Side-chain changes in a minibinder against an N-acetyltransferase domain-containing protein

The target is an N-acetyltransferase domain-containing protein from Companilactobacillus.

Target sequence: MLILDENKANTDMNSIERIYKDSFSKSERLPLWLFKSRVKKDFVRLFSIYNESQWVGFTYVIRNKDTALILYLAIDSKFQGQGFGGKALEQLTRTFHKKHICLMIPSSNDNKYRQFYLDHKFEKSNFMLKESNKLYDVMQFGDKLTGMELTEAIDKFNGPILKLRSRTQVIKL

Starting binder sequence: GAAAVIAALTRIATEILRNNPGLSPEARREVLEDLADLVGAVRKNAENPTPDDLDDFDFDVENYRFPPHPPK

Here is the predicted structure of the unmutated complex.
């Protein structure tokens, strides 16, 4: 049985850091110092993912009010292809069952990523997010998410300093 | 490097405080606490860097963007 374990995430940090760097290119990820800094805040939940006693990955969730934004979900490459990503996603929907659960995928991605979330009862929101020159679809599960709720969660994560340099824009469809 | 990242974060925080003299004491404290947290994180990672950590200090604060998609 697959378990999300917040209490072991700090113990597993070396494994988390390794697959974080392996899974996300430098252009797709926060610098590690920022990643680790925000973990200490009450608006970030970091989970180890276990299949029985085997560590298989991690997930990094930003929460603000009723919003849970899945920022990272990564399975160690040697355990991929066994459905652990889907099972982890199902456990996330249980953990945050009273929240607007959401995530972003690049709008230019192939159908594989979009279909993965559709297969797990996520649906495309009626808005998109623009960051720099890239557009992202927003996928959501549970109660309907507004663009303002998403940007408030992002602003909480960024804090007052980085907020001035990050320019996320809601694009209404 | 690390010194450049710290300088950029400090400049932005100073800009906030100088350009917004009407901020409440709580809002000013939030800016200063965020600066301390970020600078502390950069310094801590610069003290014992791995080879990959050195690449993290090429980070350009002025071009920060909220990160891209999961999953992997």
């Amino acid at each position: 049985m697959l378990i999300l374990d917040e209490n072991k995430a700090n113990t597993d940090m070396n494994s988390i850091e390794r697959i974080y760097k392996d899974s996300f290119s430098k252009s797709e990820r926060l610098p590690l110092w920022l990643f680790k800094s925000r973990v200490k805040k009450d608006f970030v939940r970091l989970f180890s993912i276990y299949n029985e006693s085997q560590w298989v990955g991690f997930t990094y969730v930003i929460r603000n009010k009723d919003t849970a934004l899945i920022l990272y979900l990564a399975i160690d490459s040697k355990f991929q292809g066994q459905g652990f990503g889907g099972k982890a996603l199902e456990q996330l929907t249980r953990t945050f069952h009273k929240k607007h659960i959401c995530l972003m995928i690049p709008s230019s991605n192939d159908n594989k990523y979009r279909q993965f979330y559709l297969d797990h009862k996520f649906e495309k929101s009626n808005f998109m997010l623009k960051e720099s020159n890239k557009l992202y679809d927003v996928m959501q599960f549970g109660d309907k998410l507004t663009g303002m709720e998403l940007t408030e969660a992002i602003d909480k994560f960024n804090g007052p300093i980085l907020k001035l340099r990050s320019r996320t824009q809601v694009i209404k469809l | 490097g690390a010194a450049a990242v710290i300088a950029a974060l400090t400049r932005i925080a100073t800009e906030i405080l100088r350009n917004n003299p009407g901020l409440s004491p709580e809002a000013r404290r939030e800016v200063l606490e965020d600066l301390a947290d970020l600078v502390g994180a950069v310094r801590k990672n610069a003290e014992n860097p791995t080879p990959d950590d050195l690449d993290d200090f090429d980070f350009d604060v002025e071009n920060y963007r909220f990160p891209p998609h999961p999953p992997k």

All structures and binding outcomes here come from computed models of the complex, and none has been measured.

The first mutant is Asp34Tyr + His69Tyr + Pro70Ser. Asp34, in the binder's second helix, forms a salt bridge with target Arg38 and hydrogen-bonds to the backbone of target Ile161. In the binder's tail, His69 hydrogen-bonds to target Glu28, and Pro70 rests on target Leu71 and Tyr72. When these changes enter the starting sequence, predicted binding is greatly weakened, and they are dropped. Both tyrosines find broad contacts and Ser70 bonds to target Glu28, but the aspartate's polar links are gone. Losing that charged anchor may contribute, as may a more flexible tail.

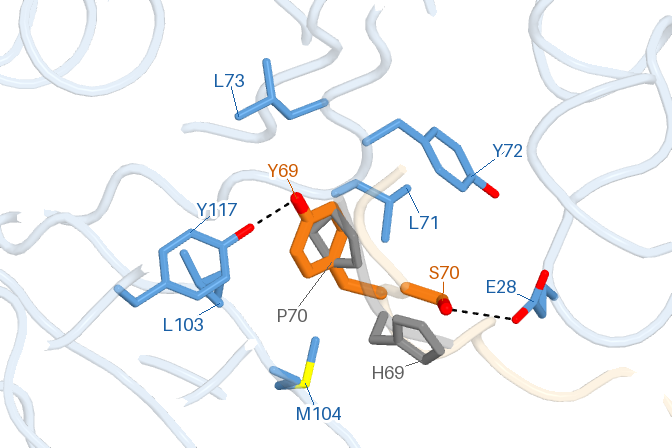
His69Tyr and Pro70Ser, with old side chains gray, new ones orange, and target residues including Glu28, Tyr72 and Tyr117 blue. Here and below, any dashes link polar atoms that lie close in one sampled model; the description keeps to bonds found in a majority of the models.

Ile16Leu + Tyr64Gln + Pro70Leu alters the same proline, a first-helix contact with target Ile161 and Leu164, and a tail tyrosine bonded to target Asn158. The modeled complex suggests that binding hardly changes, so the parent sequence, the best so far, stays. Leu16 lies against target Pro160 and Leu164, while Gln64 and Leu70 only graze the target. The tyrosine seems dispensable here, unless the other changes compensate.

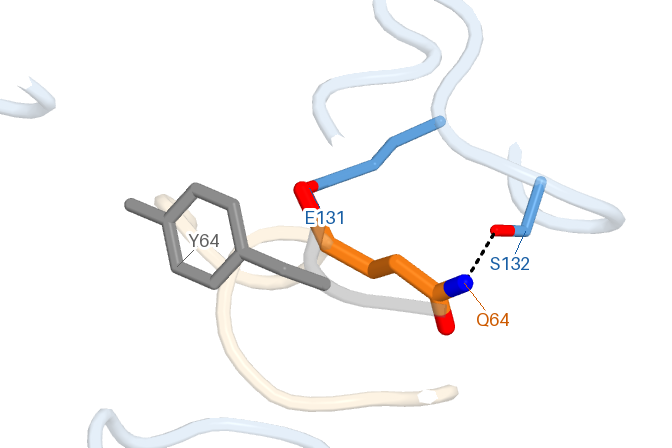
Tyr64Gln near target Glu131 and Ser132, with the old binder overlaid on the new pose.

Glu15Met + Asp58Asn replaces a first-helix glutamate paired with target Arg165 and a third-helix aspartate that brushes target Lys26. For this binder, the pair is predicted to be about neutral and is not kept. Neither new residue holds a steady contact. Salt bridges appear from binder Asp55 to target Lys26 and from binder Arg65 to target Glu131, perhaps offsetting the one lost.

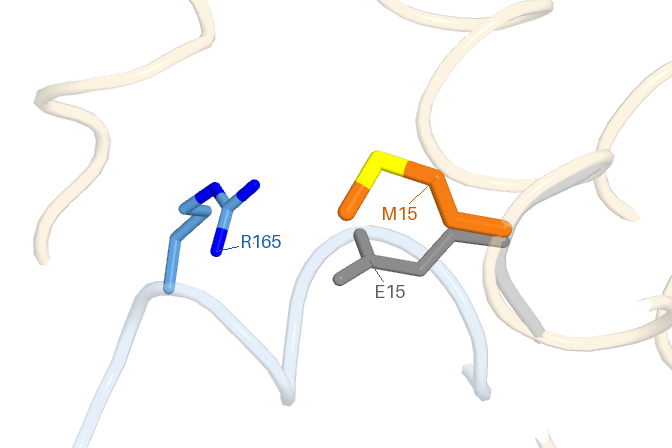
Glu15Met beside target Arg165.

Asp34Met + Pro68Glu replaces the aspartate paired with target Arg38 and a tail proline lying against target Glu28 and Tyr136. When they are introduced, computed binding is weakened, and the parent sequence stands. Met34 touches target Trp33 and Ile161, while Glu68 pairs with target Lys134 but sits near the like charge of target Glu28. The binder shifts and loses some first-helix contacts. This again suggests that Asp34 helps position the helices, although repulsion in the tail could also be responsible.

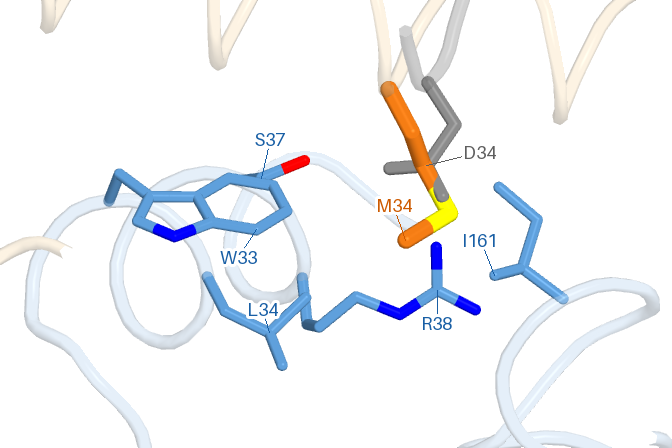
Asp34Met near target Trp33, Arg38 and Ile161, with the old binder overlaid on the new pose.

Ala41Gly + Asp58Glu + His69Glu changes a second-helix alanine against target Trp33 and Ser37, the aspartate near target Lys26, and the histidine bonded to target Glu28. The model suggests tighter binding, and this becomes the parent sequence. Glu69 hydrogen-bonds to target Ser27 and forms a salt bridge with target Lys134. Gly41 and Glu58 make little contact, but binder Leu9 now reaches target Trp33. Either the new polar links or the helix repacking could explain the gain.

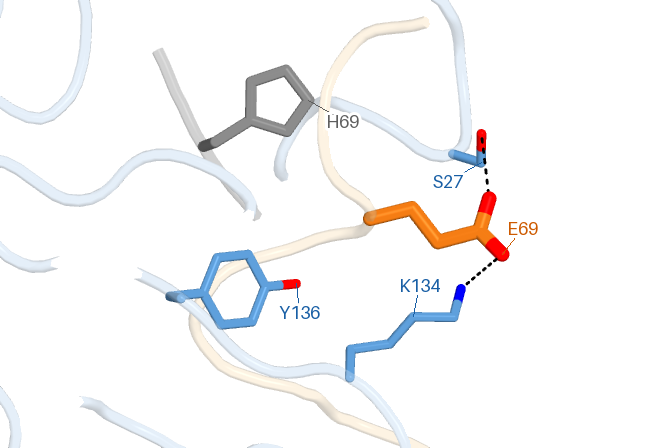
His69Glu with target Ser27, Lys134 and Tyr136, the old binder superimposed on the new pose.

Asp55Glu + Pro67Arg replaces a third-helix aspartate that just reaches target Lys26 and a tail proline against target Met104 and Tyr136. The pair is predicted to help binding and is carried forward. The longer Glu55 forms a salt bridge with target Lys26. Arg67 lies along target Glu28 to Leu30 and hydrogen-bonds to the backbone of target Ser27 and Arg29. Arginine offers reach and hydrogen-bond donors that proline lacks, which probably suits this stretch.

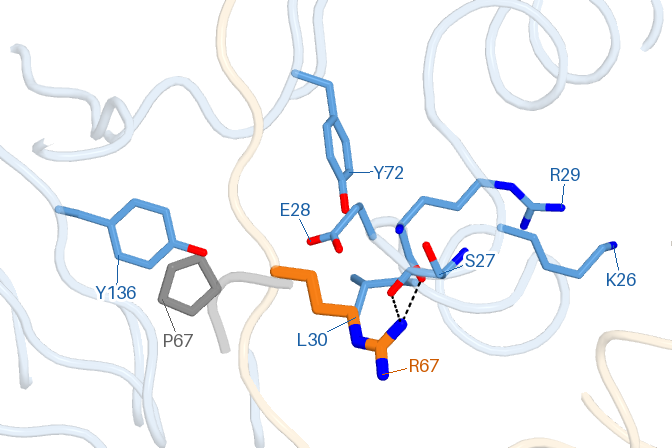
Pro67Arg alongside target Lys26 to Leu30, Tyr72 and Tyr136.

Asp52Ser + Phe57Arg + Phe66Met changes a third-helix aspartate loosely near target Lys21 and Lys26, along with two aromatic residues. Binder Phe57 rests on target Trp33, and Phe66 fills a hydrophobic pocket that includes target Ile62, Leu69, Leu71, Ile154 and Phe157. With these changes, predicted binding is weakened, and the mutant is set aside. Ser52 touches target Lys21, Arg57 has no steady partner, and Met66 no longer reaches target Ile62 or Leu69. Lost aromatic packing at either site is a plausible cause.

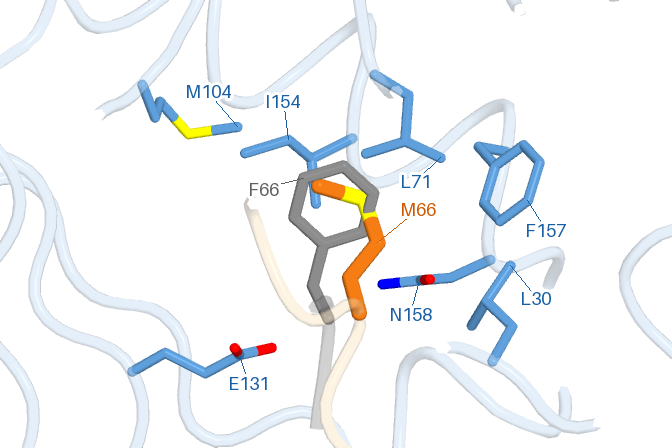
Phe66Met among target Leu71, Met104, Ile154 and Phe157.

Leu35Lys + Arg67Glu alters a second-helix leucine against target Ile161 and the arginine bonded to the target backbone. The modeled complex suggests looser binding, so the parent sequence is retained. Lys35 still touches target Ile161, but Glu67 gives up the backbone bonds and turns to target Lys134. A carboxylate cannot donate hydrogen bonds as arginine does, which may explain the loss, though a lysine on a hydrophobic surface could add to it.

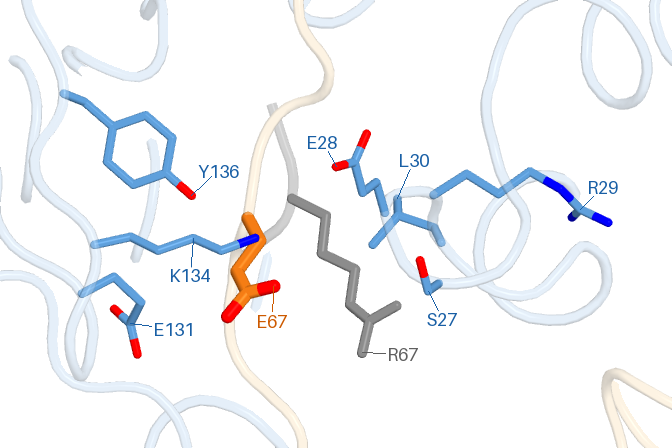
Arg67Glu with target Ser27 to Leu30 and Lys134.

Asn45Gln + Arg65Thr changes a second-helix contact with target Trp33 and a tail arginine that bonds to target Ser27 and Glu28 and lies near target Lys134. For this binder, the pair is expected to help binding, and it joins the parent sequence. Gln45 adds a hydrogen bond to the backbone of target Trp33, Thr65 touches target Glu131, and binder Asn63 now bonds to target Arg167. The gain may reflect glutamine's extra reach, relief of repulsion from target Lys134, or both.

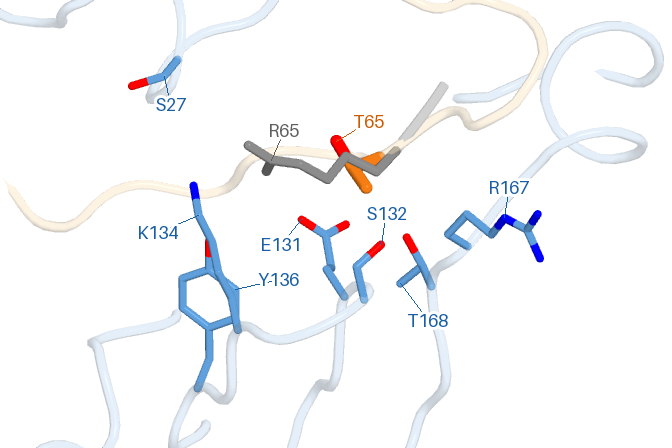
Arg65Thr near target Ser27, Glu131, Lys134 and Arg167.

Glu30Met + Asp53Glu + Glu62Lys alters a second-helix contact with target Pro160 and salt bridges to target Lys21 and Arg165, respectively. When these are introduced, predicted binding is essentially unchanged, and they are not adopted. Glu53 keeps its bridge and touches target Leu32, but approaches the like charge of target Glu17. Met30 and Lys62 make only glancing contact, suggesting that the glutamates they replace are not essential.

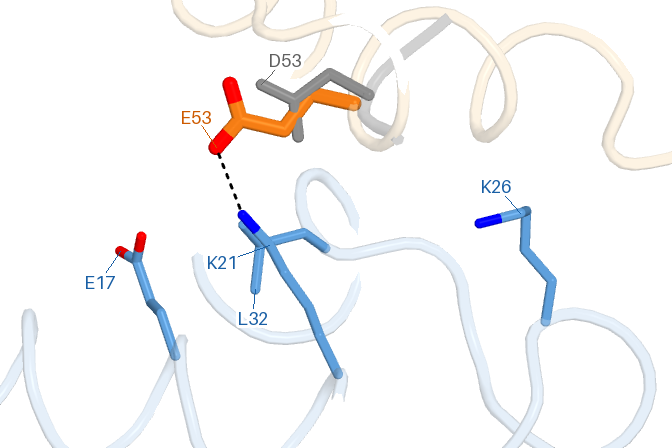
Asp53Glu among target Glu17, Lys21, Lys26 and Leu32.

Ala13Gly + Phe59Trp + Tyr64Met changes a first-helix alanine on target Ile161, a loop phenylalanine on target Pro31 and Trp33, and the tyrosine bonded to target Asn158. The model points to looser binding, and the parent sequence stays. Trp59 and Met64 keep their predecessors' packing partners, but the bond to target Asn158 disappears and Gly13 scarcely reaches the target. Since Tyr64 was replaced without net cost earlier, the cause may be glycine's poor packing and helix propensity, or a greater role for the tyrosine in the rearranged tail.

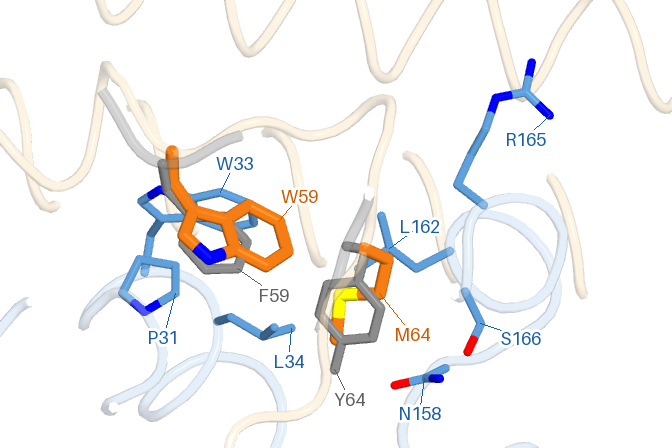
Tyr64Met and Phe59Trp with target Pro31, Trp33, Asn158 and Leu162.

Glu62Ser + Pro70Leu replaces the glutamate paired with target Arg165 and the proline now lying on target Pro106 and Tyr113. The pair is predicted to hinder binding and is dropped. Ser62 loses the salt bridge, Leu70 moves to target Ile105 and Tyr117, and binder Arg67 and Glu69 lose contacts with target Tyr72. Both Pro70Leu and loss of this bridge were tolerated in other mutants, so the cost probably depends on the surrounding sequence.

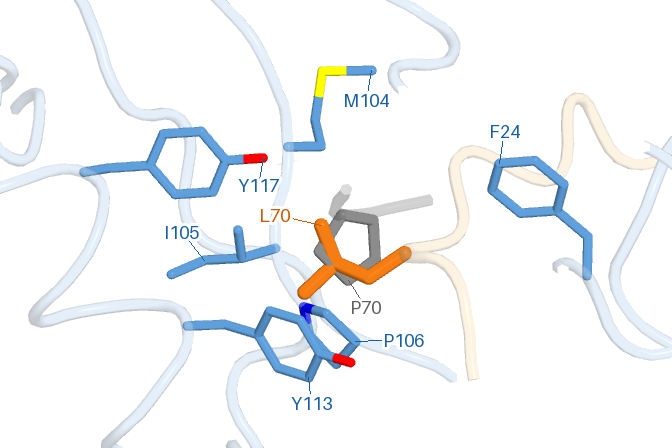
Pro70Leu among target Ile105, Pro106, Tyr113 and Tyr117.

Phe66Pro + Glu69Met changes the pocket phenylalanine and a glutamate that now touches target Phe24, Glu28 and Tyr72 and pairs backbones with target Leu71. When both enter the parent sequence, computed binding is greatly weakened, and neither is kept. Pro66 touches only target Ile154, and Met69 loses the backbone pairing. Proline is too small for the pocket and has no amide hydrogen, which may explain why the backbone bond to target Glu131 also disappears.

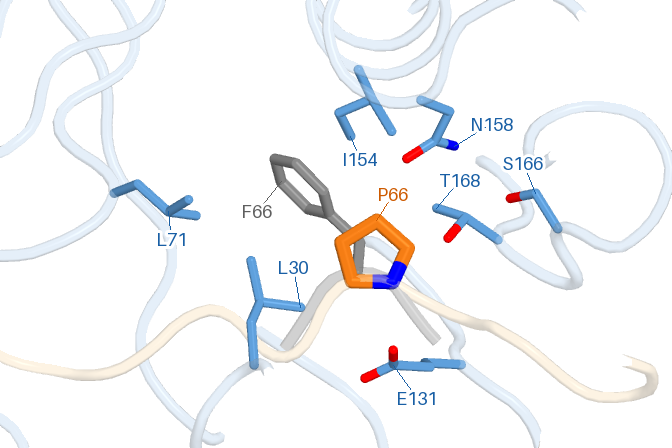
Phe66Pro near target Leu71, Glu131 and Ile154.

Asp52Leu + Phe66Tyr changes the aspartate now against target Lys26 and the same pocket residue. The modeled complex suggests looser binding, so the parent sequence stands. Leu52 touches target Lys21, while Tyr66 stays in the pocket but trades target Leu69 for Met104, and neighboring binder Arg67 loses backbone hydrogen bonds. A hydroxyl may fit poorly in this nonpolar site, although the change at position 52 cannot be excluded.

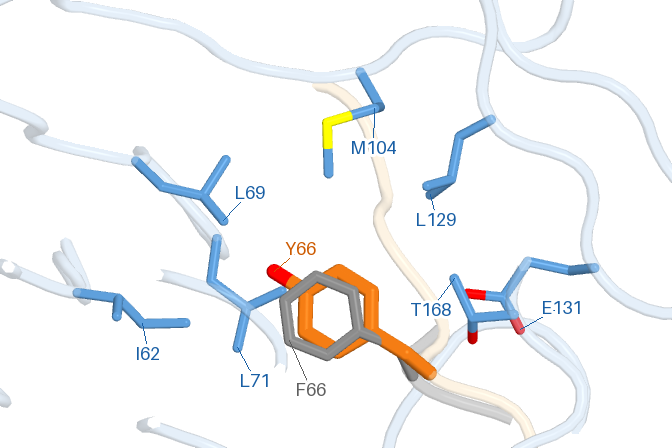
Phe66Tyr among target Ile62, Leu69, Leu71 and Met104.

Leu35Asn + Glu55Gln alters residues lying against target Ile161 and Lys26, respectively. For this binder, the pair is predicted to be about neutral and is not carried forward. Both new residues keep those partners. This suggests that neither the leucine nor the charge at position 55 is essential, and indirectly points to position 67 in the earlier mutants that paired it with these sites.

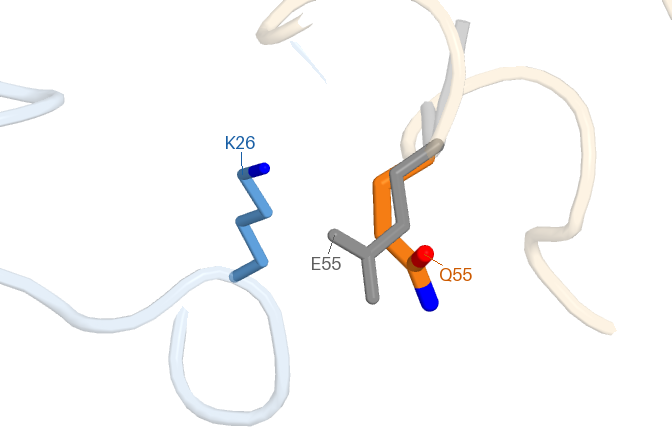
Glu55Gln beside target Lys26.

The best design carries Ala41Gly + Asn45Gln + Asp55Glu + Asp58Glu + Arg65Thr + Pro67Arg + His69Glu. It is predicted to bind far better than the start, with a confidently modeled interface.

Final binder sequence: GAAAVIAALTRIATEILRNNPGLSPEARREVLEDLADLVGGVRKQAENPTPDDLEDFEFDVENYTFRPEPPK

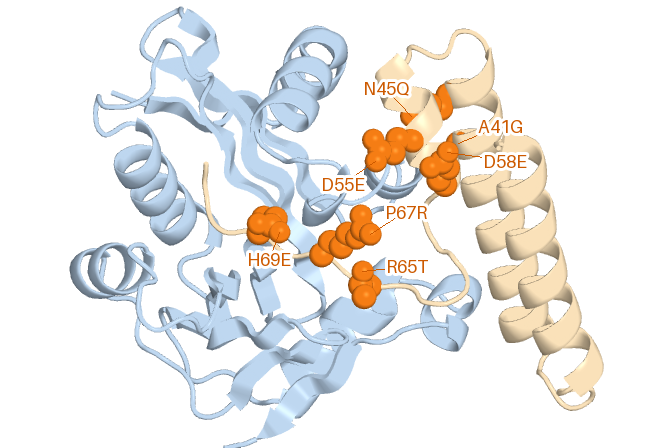
The final complex, with the target pale blue, the binder pale orange, and side chains that differ from the start as orange spheres.

The predictions favor a binder whose helices cover target Trp33 and the patch around target Ile161 with nonpolar residues such as Ile12, Leu38, Val42 and Phe57. Acidic residues border these, notably binder Asp34 against target Arg38 and binder Asp56 against target Arg29. In the tail, they favor phenylalanine at 66 for the hydrophobic pocket and arginine at 67 for the backbone around target Arg29. Glutamine at 45, threonine at 65 and glutamate at 69 each accompany a predicted gain, while binder positions 15, 30, 55 and 58 appear tolerant.

The models argue against a smaller or more polar residue at 66, an acid at 67, and a bulky uncharged residue at 34, and they suggest care in replacing binder Pro68 or Pro70. Every mutant combines changes, so each of these single-position preferences remains an inference.